The binder covered a mostly helical surface on an addiction module toxin of the RelE/StbE family from Actinomycetes. Two helical stretches and a nearby strand presented hydrophobic side chains, flanked by arginines on one side and acidic residues on the other.

Target sequence: MKIIFDTQFQADLRRLLRENPSIKHELEDLIDSIYEFEEVPESYNPHQLSHPRGMYSGYWELHLQEGKFDVILIYNYRYNIPVIRFVRIGSHNNLFHNGHR

Starting nanobody (VHH): QVQLVESGGGVVQPGRSLRLSCAASGFTSNRGQMGWYRQAPGKQRELVASIDLGDGSTNYADSVKGRFTISRDNSKNTMYLQMNSLKPEDTAVYYCARAIRGFSLVDPILLYWGQGTQVTVSS

Predicted complex (target, then binder):
């Protein structure tokens, strides 16, 4: 399993870390868990996005901070290879346009 | 709980040597990049040397090439910086740093930091 960090994910992460440095350790734990178990653990409440007009339809979302704060990570799988792309990180409001939930 | 602890700093005369150590604990992986930054008074932190924990490849700032050597002991989770032929301009606080797994050492906000060890080179 390989994890790729999209350019936009890295920009999102830098912004988030200025506001909440504790995300750094949680992201490290997530990365280590994915490499160990070759999947996103259920404790991150992973689920697939199916917004009819959403730009991330078919992508996946997981929750950081045990869901107590609105910090989500949007990711996707590459077809037929063991690769996960980290695409975005932040709040639902910051990551989705008007009409987001 | 991740932790980086530096040691080995001190006051030395020009031309002498020091060896810095960085003990890493609480990391579940021995993959990624580690390195040494330094910060002289009134200056920004600068990357001095780096090592890839996977393949052992190293990189050095031009100002220290040929004088400094970065190395590691995988069995002890310890990284070293051998500093030879020290000059007054090497005077700085030296920080051990480690990138979040999968990232490089080039962006300080993505790094774990030690608390630093002072190196002073003066006659």
């Amino acid at each position: 399993m390989k994890i790729i960090f999209d350019t936009q994910f890295q920009a999102d992460l830098r912004r988030l870390l200025r506001e909440n440095p504790s995300i750094k350790h949680e992201l490290e734990d997530l990365i280590d868990s994915i490499y160990e178990f070759e999947e996103v653990p259920e404790s991150y409440n992973p689920h697939q996005l199916s917004h009819p007009r959403g730009m991330y339809s078919g992508y996946w979302e997981l929750h950081l901070q045990e869901g107590k704060f609105d910090v989500i990570l949007i990711y996707n799988y590459r077809y037929n290879i063991p690769v996960i792309r980290f695409v975005r990180i932040g709040s639902h409001n910051n990551l989705f346009h008007n009409g987001h939930r | 709980q991740v932790q980086l602890v530096e040691s080995g700093g001190g006051v030395v005369q020009p031309g002498r040597s020091l060896r810095l150590s960085c003990a890493a604990s609480g990391f579940t992986s021995n993959r990624g990049q580690m390195g040494w930054y330094r910060q002289a008074p009134g200056k920004q932190r600068e990357l001095v040397a780096s090592i890839d924990l996977g393949d052992g490849s190293t990189n050095y700032a031009d100002s220290v090439k040929g004088r400094f050597t970065i190395s590691r002991d995988n069995s002890k989770n310890t990284m070293y910086l051998q500093m030879n032929s020290l000059k007054p301009e090497d005077t700085a606080v030296y920080y051990c740093a480690r990138a979040i797994r999968g990232f490089s050492l080039v962006d300080p906000i993505l790094l774990y930091w030690g608390q630093g060890t002072q190196v002073t080179v003066s006659s």

Residues are numbered sequentially along each chain, not by an antibody scheme. Most starting contacts came from the nanobody's third binding loop, CDR3. All structures and outcomes were computational predictions, with nothing measured in a laboratory. Each step mutated the parent sequence, meaning the best design so far, and was compared with it; only improvements were carried forward.

## Step 1: Positions 100 and 101

Mutating Ile100 to Leu and Arg101 to Ala in CDR3 gave a poorer predicted binder. Leucine still touched target Lys24 but no longer Glu28. Alanine gave up arginine's salt bridge to target Asp32 and its packing against Ile31 and Tyr35. Binder Arg31 took over the Asp32 and Tyr35 contacts, apparently without making up the loss.

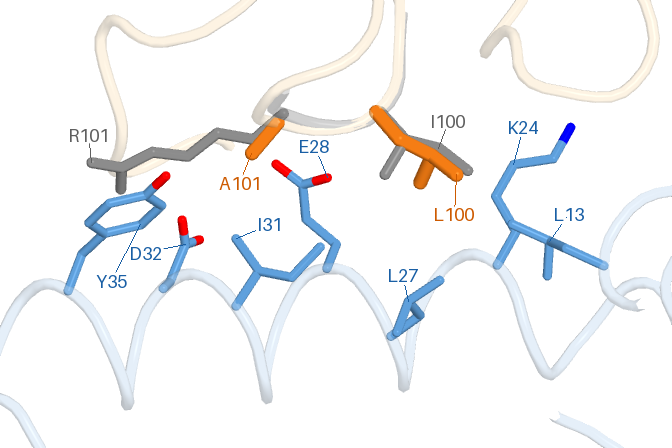
Ile100 to Leu and Arg101 to Ala, with old side chains gray, new ones orange, and target residues including Lys24, Glu28 and Asp32 blue. The close-ups each come from a single predicted structure, whose polar contacts are dashed; the text follows the consensus of the predictions, so the two can differ.

## Step 2: Positions 100 and 107

Ile100 to Val with Asp107 to Ser was predicted to destabilize the complex greatly. Valine shortened a side chain that had rested against target Lys24 and Glu28, and serine removed the charge paired with target Arg14. The variant could not be placed reliably, so its contacts were unknown.

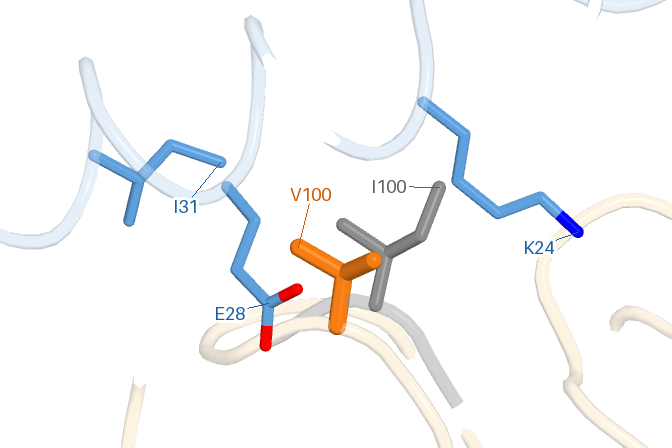
Ile100 to Val beside target Lys24, Glu28 and Ile31.

## Step 3: Position 101

Arg101 to Trp alone was expected to reduce affinity sharply. Tryptophan touched target Phe5 and Ile31 and made a backbone hydrogen bond to Glu28, but lost Tyr35 and the Asp32 salt bridge. Aromatic bulk seemed a poor substitute for a positive charge beside this acidic patch.

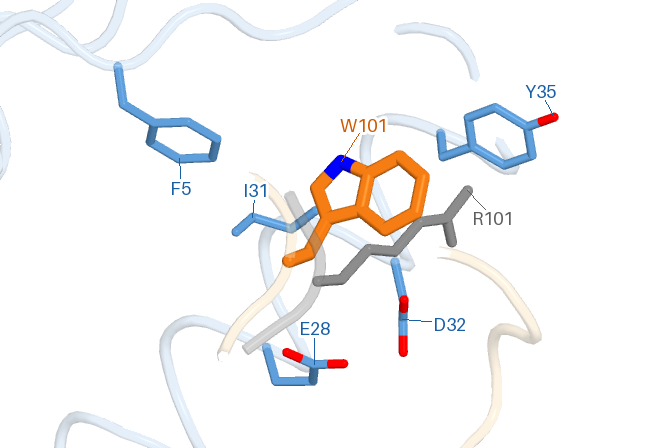
Arg101 to Trp among target Phe5, Glu28, Ile31, Asp32 and Tyr35.

## Step 4: Positions 101 and 107

Combining Arg101 to Val with Asp107 to Glu produced a much poorer predicted binder, with no dependable binding geometry. Valine could not replace the salt bridge to target Asp32. Glutamate preserved the charge that had faced target Arg14, but the effect of its extra length could not be separated out.

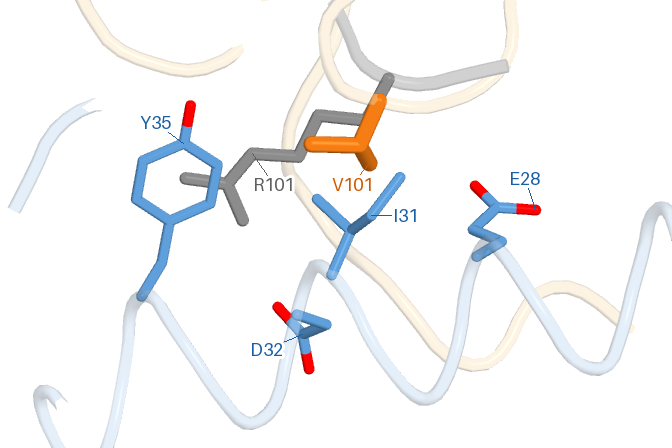
Arg101 to Val near target Ile31, Asp32 and Tyr35.

## Step 5: Position 107

On its own, Asp107 to Gln was predicted to destabilize the complex severely. Aspartate had formed a salt bridge with target Arg14, which a neutral amide cannot do. The variant's placement was uncertain, but the result suggested that this charge pair helped anchor CDR3.

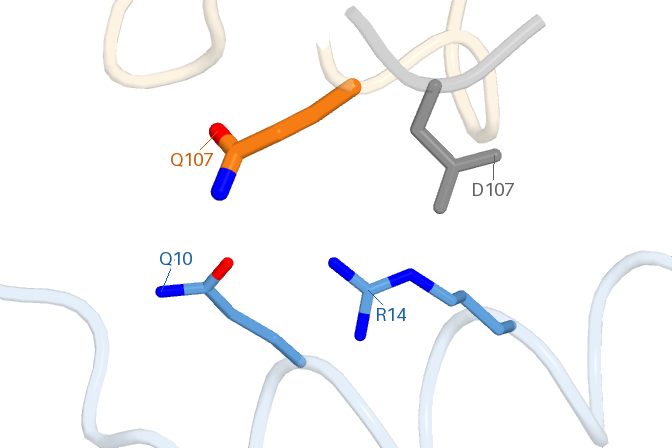
Asp107 to Gln, overlaid on the parent's pose, near target Gln10 and Arg14.

## Step 6: Positions 31 and 110

Arg31 to Lys in CDR1 and Leu110 to Phe in CDR3 made a better predicted binder, which became the parent sequence. Leucine had reached only target Leu13, whereas phenylalanine also met Gln10, Arg14 and Leu17. The broad ring plausibly covered this helix face more fully. Binder position 31 had no persistent contact before or after, though its contribution could not be excluded.

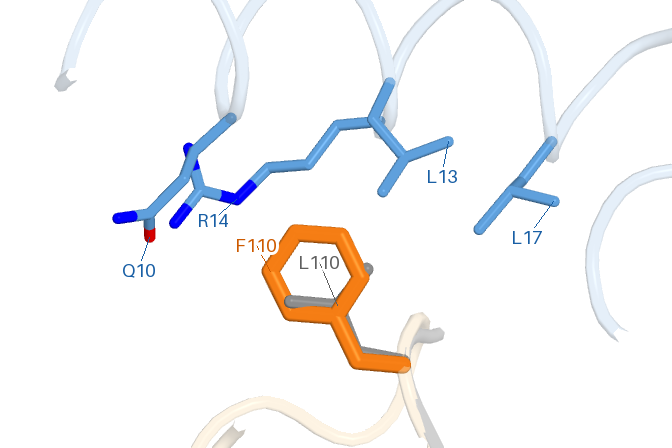
Leu110 to Phe against target Gln10, Leu13, Arg14 and Leu17.

## Step 7: Position 112

Tyr112 to Phe in CDR3 was expected to enhance affinity and was kept. Removing the hydroxyl eliminated hydrogen bonds to target Glu28 and the Lys24 backbone, yet the ring stayed against Lys24, His25 and Glu28. Binder Ile100 also gained contact with target Leu27. Burying a polar group costs it interactions with water, and these hydrogen bonds may not have repaid that cost.

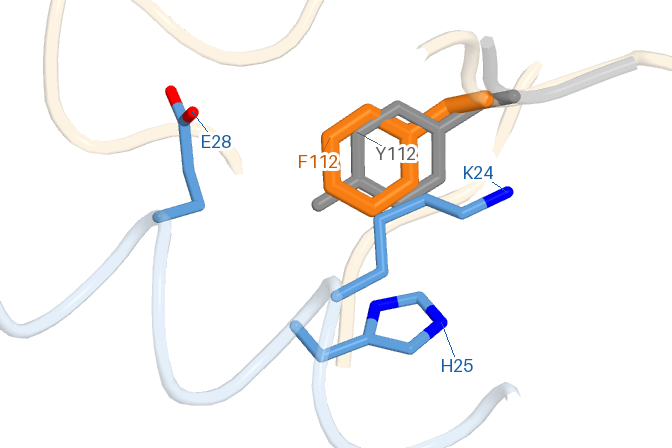
Tyr112 to Phe beside target Lys24, His25 and Glu28.

## Step 8: Positions 111 and 112

Leu111 to Ser with Phe112 to Tyr yielded a poorer predicted binder. Serine preserved the backbone hydrogen bond to target Lys24. Tyrosine regained its bond to target Glu28, while binder Ile100 shifted from target Leu27 to Glu28. This agreed with the previous step, although serine may have contributed.

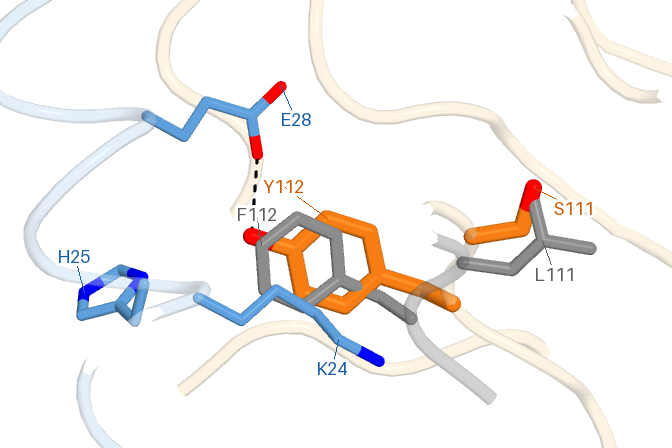
Leu111 to Ser and Phe112 to Tyr near target Lys24, His25 and Glu28.

## Step 9: Positions 103 and 109

Two CDR3 mutations, Phe103 to Tyr and Ile109 to Tyr, were expected to reduce affinity greatly. Position 103 traded target Leu13 for Gln10, and position 109 lost target Leu17 while gaining a backbone hydrogen bond to Lys24. The larger, more polar side chains probably fitted the leucine patch less well.

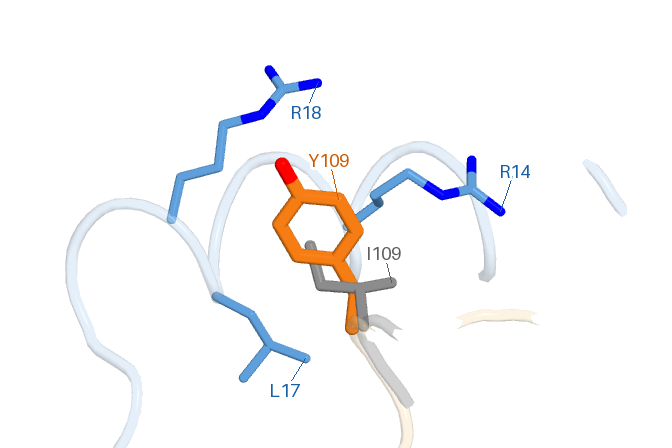
Ile109 to Tyr beside target Arg14, Leu17 and Arg18.

## Step 10: Position 110

Phe110 to Asn was predicted to destabilize the complex strongly. The ring had spanned target Gln10, Leu13, Arg14 and Leu17, but small, polar asparagine only grazed the two leucines. This single mutation pointed to a need for hydrophobic bulk here.

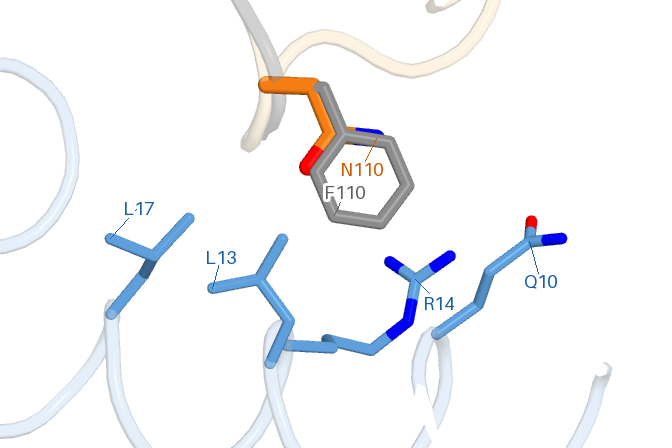
Phe110 to Asn facing target Gln10, Leu13, Arg14 and Leu17.

## Step 11: Positions 102 and 112

With Gly102 to His and Phe112 to Val, the design was a far poorer predicted binder and had no trustworthy modelled orientation. Glycine had lightly brushed target Phe5, and histidine may have crowded or strained the loop. Valine removed the ring lying against target Lys24, His25 and Glu28.

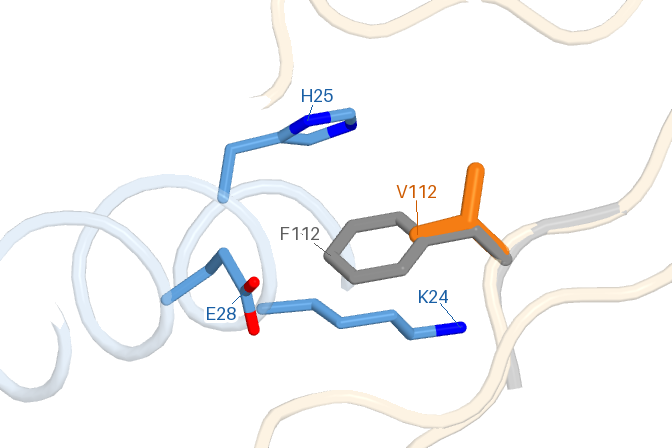
Phe112 to Val, overlaid on the parent's pose, near target Lys24, His25 and Glu28.

## Step 12: Positions 110 and 112

Phe110 to Leu and Phe112 to Tyr restored two starting residues and were expected to reduce affinity substantially. Leucine again reached only target Leu13, and tyrosine again bonded to the target's Lys24 backbone. Binder Lys31 remained, so it could not sustain the earlier gains alone.

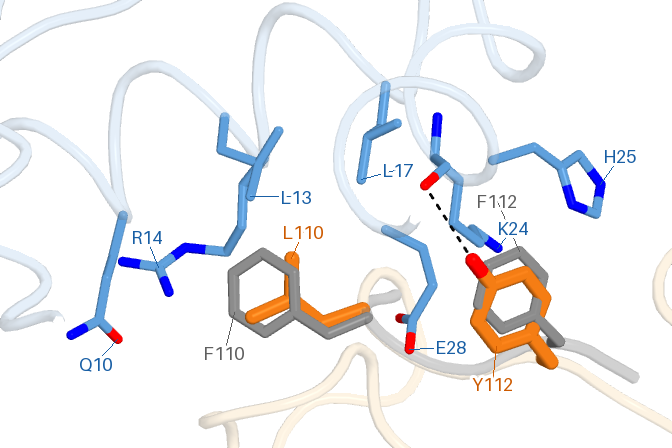
Phe110 to Leu and Phe112 to Tyr with target residues including Leu13, Leu17 and Lys24.

## Step 13: Positions 52 and 98

Asp52 to Asn in CDR2 with Arg98 to Lys in CDR3 was predicted to stabilize the complex, and both entered the parent sequence. Neither original residue had engaged the target consistently, nor did asparagine, but lysine formed a salt bridge with target Glu28. Binder Val2 and Phe27 also settled against Glu28, and Val2 exchanged packing for a backbone hydrogen bond at target His25. The slimmer lysine may have fitted better, though neither mutation was tested alone.

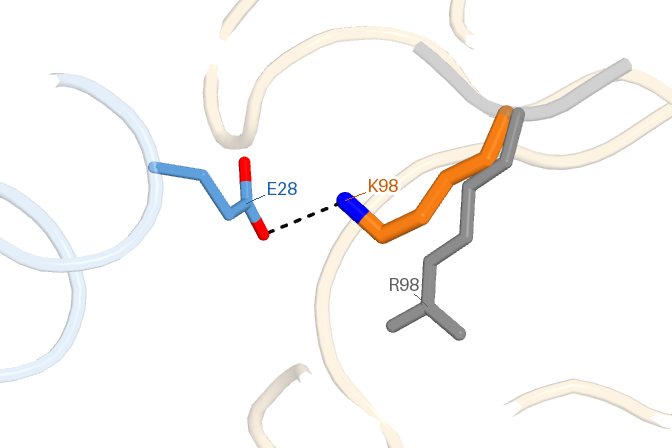
Arg98 to Lys beside target Glu28.

## Step 14: Positions 109 and 112

Ile109 to Val plus Phe112 to Arg gave a much poorer predicted binder. Valine retained isoleucine's contacts. Arginine added a salt bridge to target Glu28 and a hydrogen bond to His25 but left Lys24, while binder Gln1 and Val2 lost contacts. The new polar bonds apparently did not offset the disturbed packing.

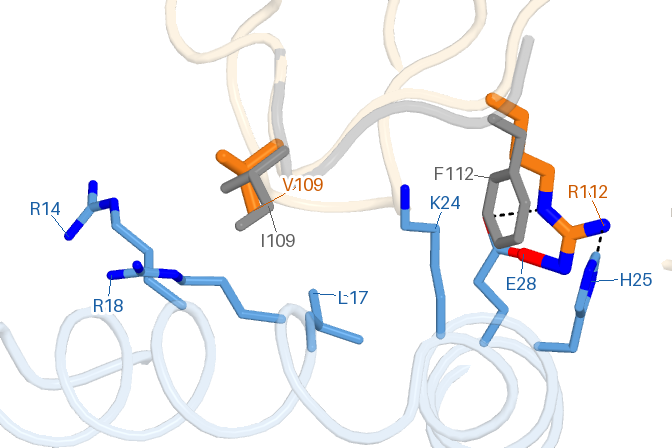
Ile109 to Val and Phe112 to Arg with target residues including Leu17, His25 and Glu28.

## Step 15: Positions 101 and 103

Arg101 to Met and Phe103 to Leu were together expected to reduce affinity. Methionine maintained the packing against target Ile31 and Tyr35 but lacked the charge for Asp32. Leucine kept target Phe5 and Gln10 but missed Leu13. Either loss could have mattered.

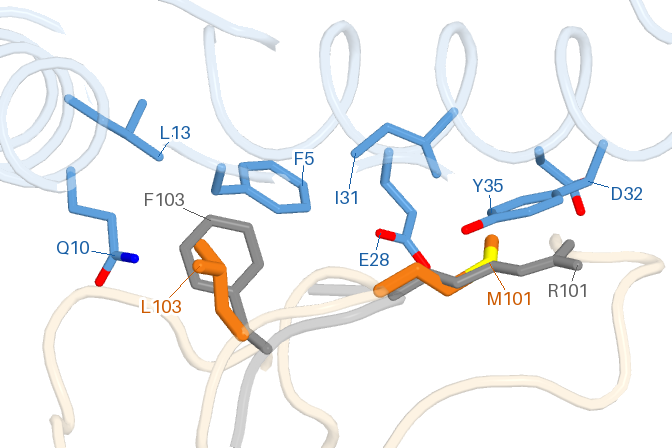
Arg101 to Met and Phe103 to Leu with target residues including Phe5, Leu13 and Asp32.

## Step 16: Positions 28 and 101

Thr28 to His in CDR1, paired with Arg101 to Tyr, was predicted to destabilize the complex. Threonine's hydrogen bonds and arginine's salt bridge had converged on target Asp32, and all disappeared. Tyrosine still lay against target Ile31 and Tyr35, suggesting that packing did not replace this polar network.

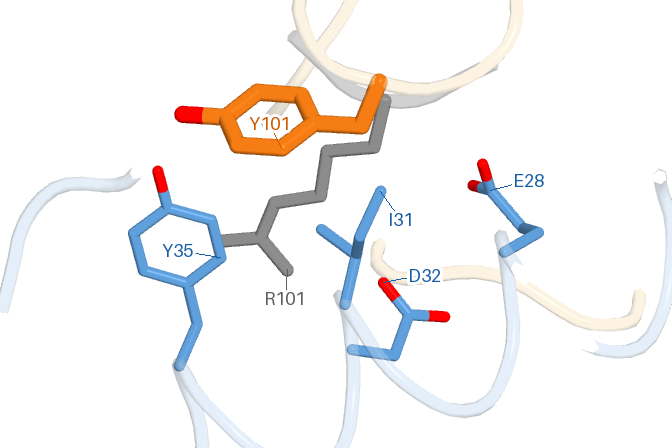
Arg101 to Tyr near target Glu28, Ile31, Asp32 and Tyr35.

## Step 17: Positions 103 and 110

Phe103 to Trp with Phe110 to Trp made a far poorer predicted binder. The phenylalanines had shared target Gln10 and Leu13, so two larger rings may have competed for space. No reliable arrangement emerged to confirm this.

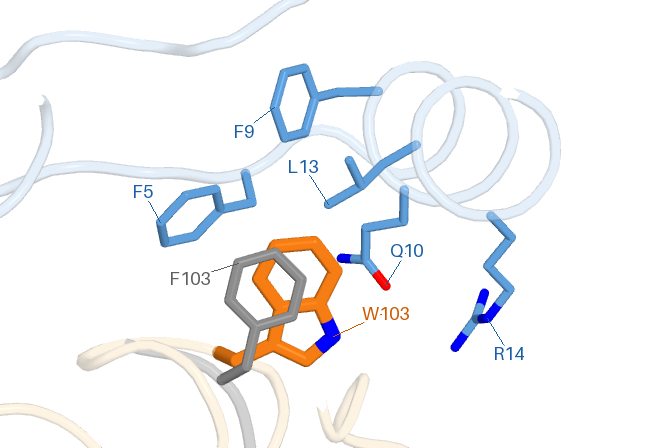
Phe103 to Trp among target Phe5, Phe9, Gln10, Leu13 and Arg14.

## Step 18: Position 112

Phe112 to Leu was expected to reduce affinity. Both side chains touched target Lys24, His25 and Glu28, so the local contacts did not explain the result. Elsewhere, binder Phe27 lost target Glu28 and binder Phe110 lost target Gln10, hinting that the flat ring helped seat the wider interface.

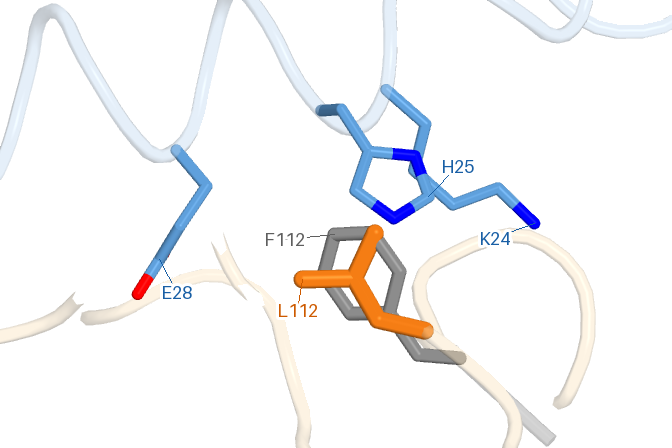
Phe112 to Leu against target Lys24, His25 and Glu28.

## Step 19: Positions 109 and 110

Ile109 to Pro and Phe110 to Leu were predicted to destabilize the complex greatly. Proline kept the backbone hydrogen bond to target Lys24 but lost Arg14 and Leu17, and leucine reached only target Leu13 and Arg14. Neither position now covered Leu17, a plausible cause of the decline.

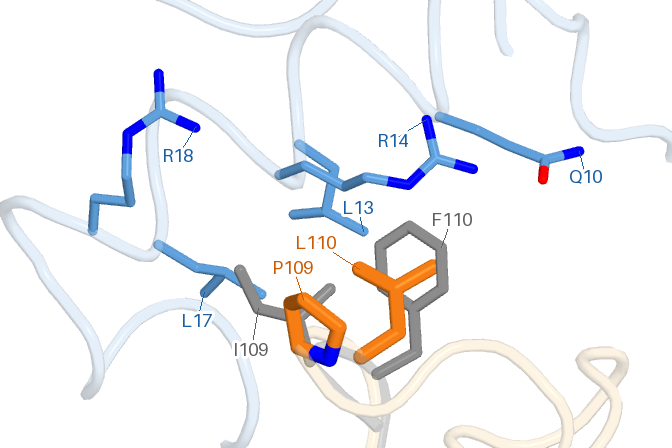
Ile109 to Pro and Phe110 to Leu with target residues including Leu13, Arg14 and Leu17.

## The resulting design

The best design came from step 13 and was a much better predicted binder than the start, with a confidently modelled interface. It carried Arg31 to Lys, Asp52 to Asn, Arg98 to Lys, Leu110 to Phe and Tyr112 to Phe.

Final sequence: QVQLVESGGGVVQPGRSLRLSCAASGFTSNKGQMGWYRQAPGKQRELVASINLGDGSTNYADSVKGRFTISRDNSKNTMYLQMNSLKPEDTAVYYCAKAIRGFSLVDPIFLFWGQGTQVTVSS

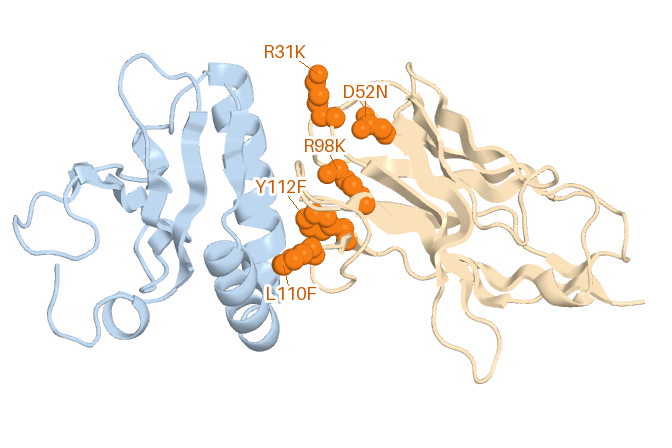
The final complex, with the target pale blue, the binder pale orange and the mutated side chains as orange spheres.

## What this target wanted

The predictions favored a hydrophobic CDR3 core, with Phe103, Ile109 and Phe110 covering the patch formed by target Phe5, Leu13 and Leu17, and with binder Ile100 and Phe112 against the helix bearing target Lys24. Around that core they favored complementary charges: binder Asp107 for target Arg14, binder Lys98 for target Glu28, and binder Arg101, supported by Thr28, for target Asp32.

The changes to avoid were neutralizing binder position 101 or 107, shrinking Phe110, and replacing Phe112 with a more polar or nonaromatic residue. Enlarging the core side chains also fared badly, though it was tried only in pairs. Added hydrogen bonds did not rescue predicted affinity when close packing was lost.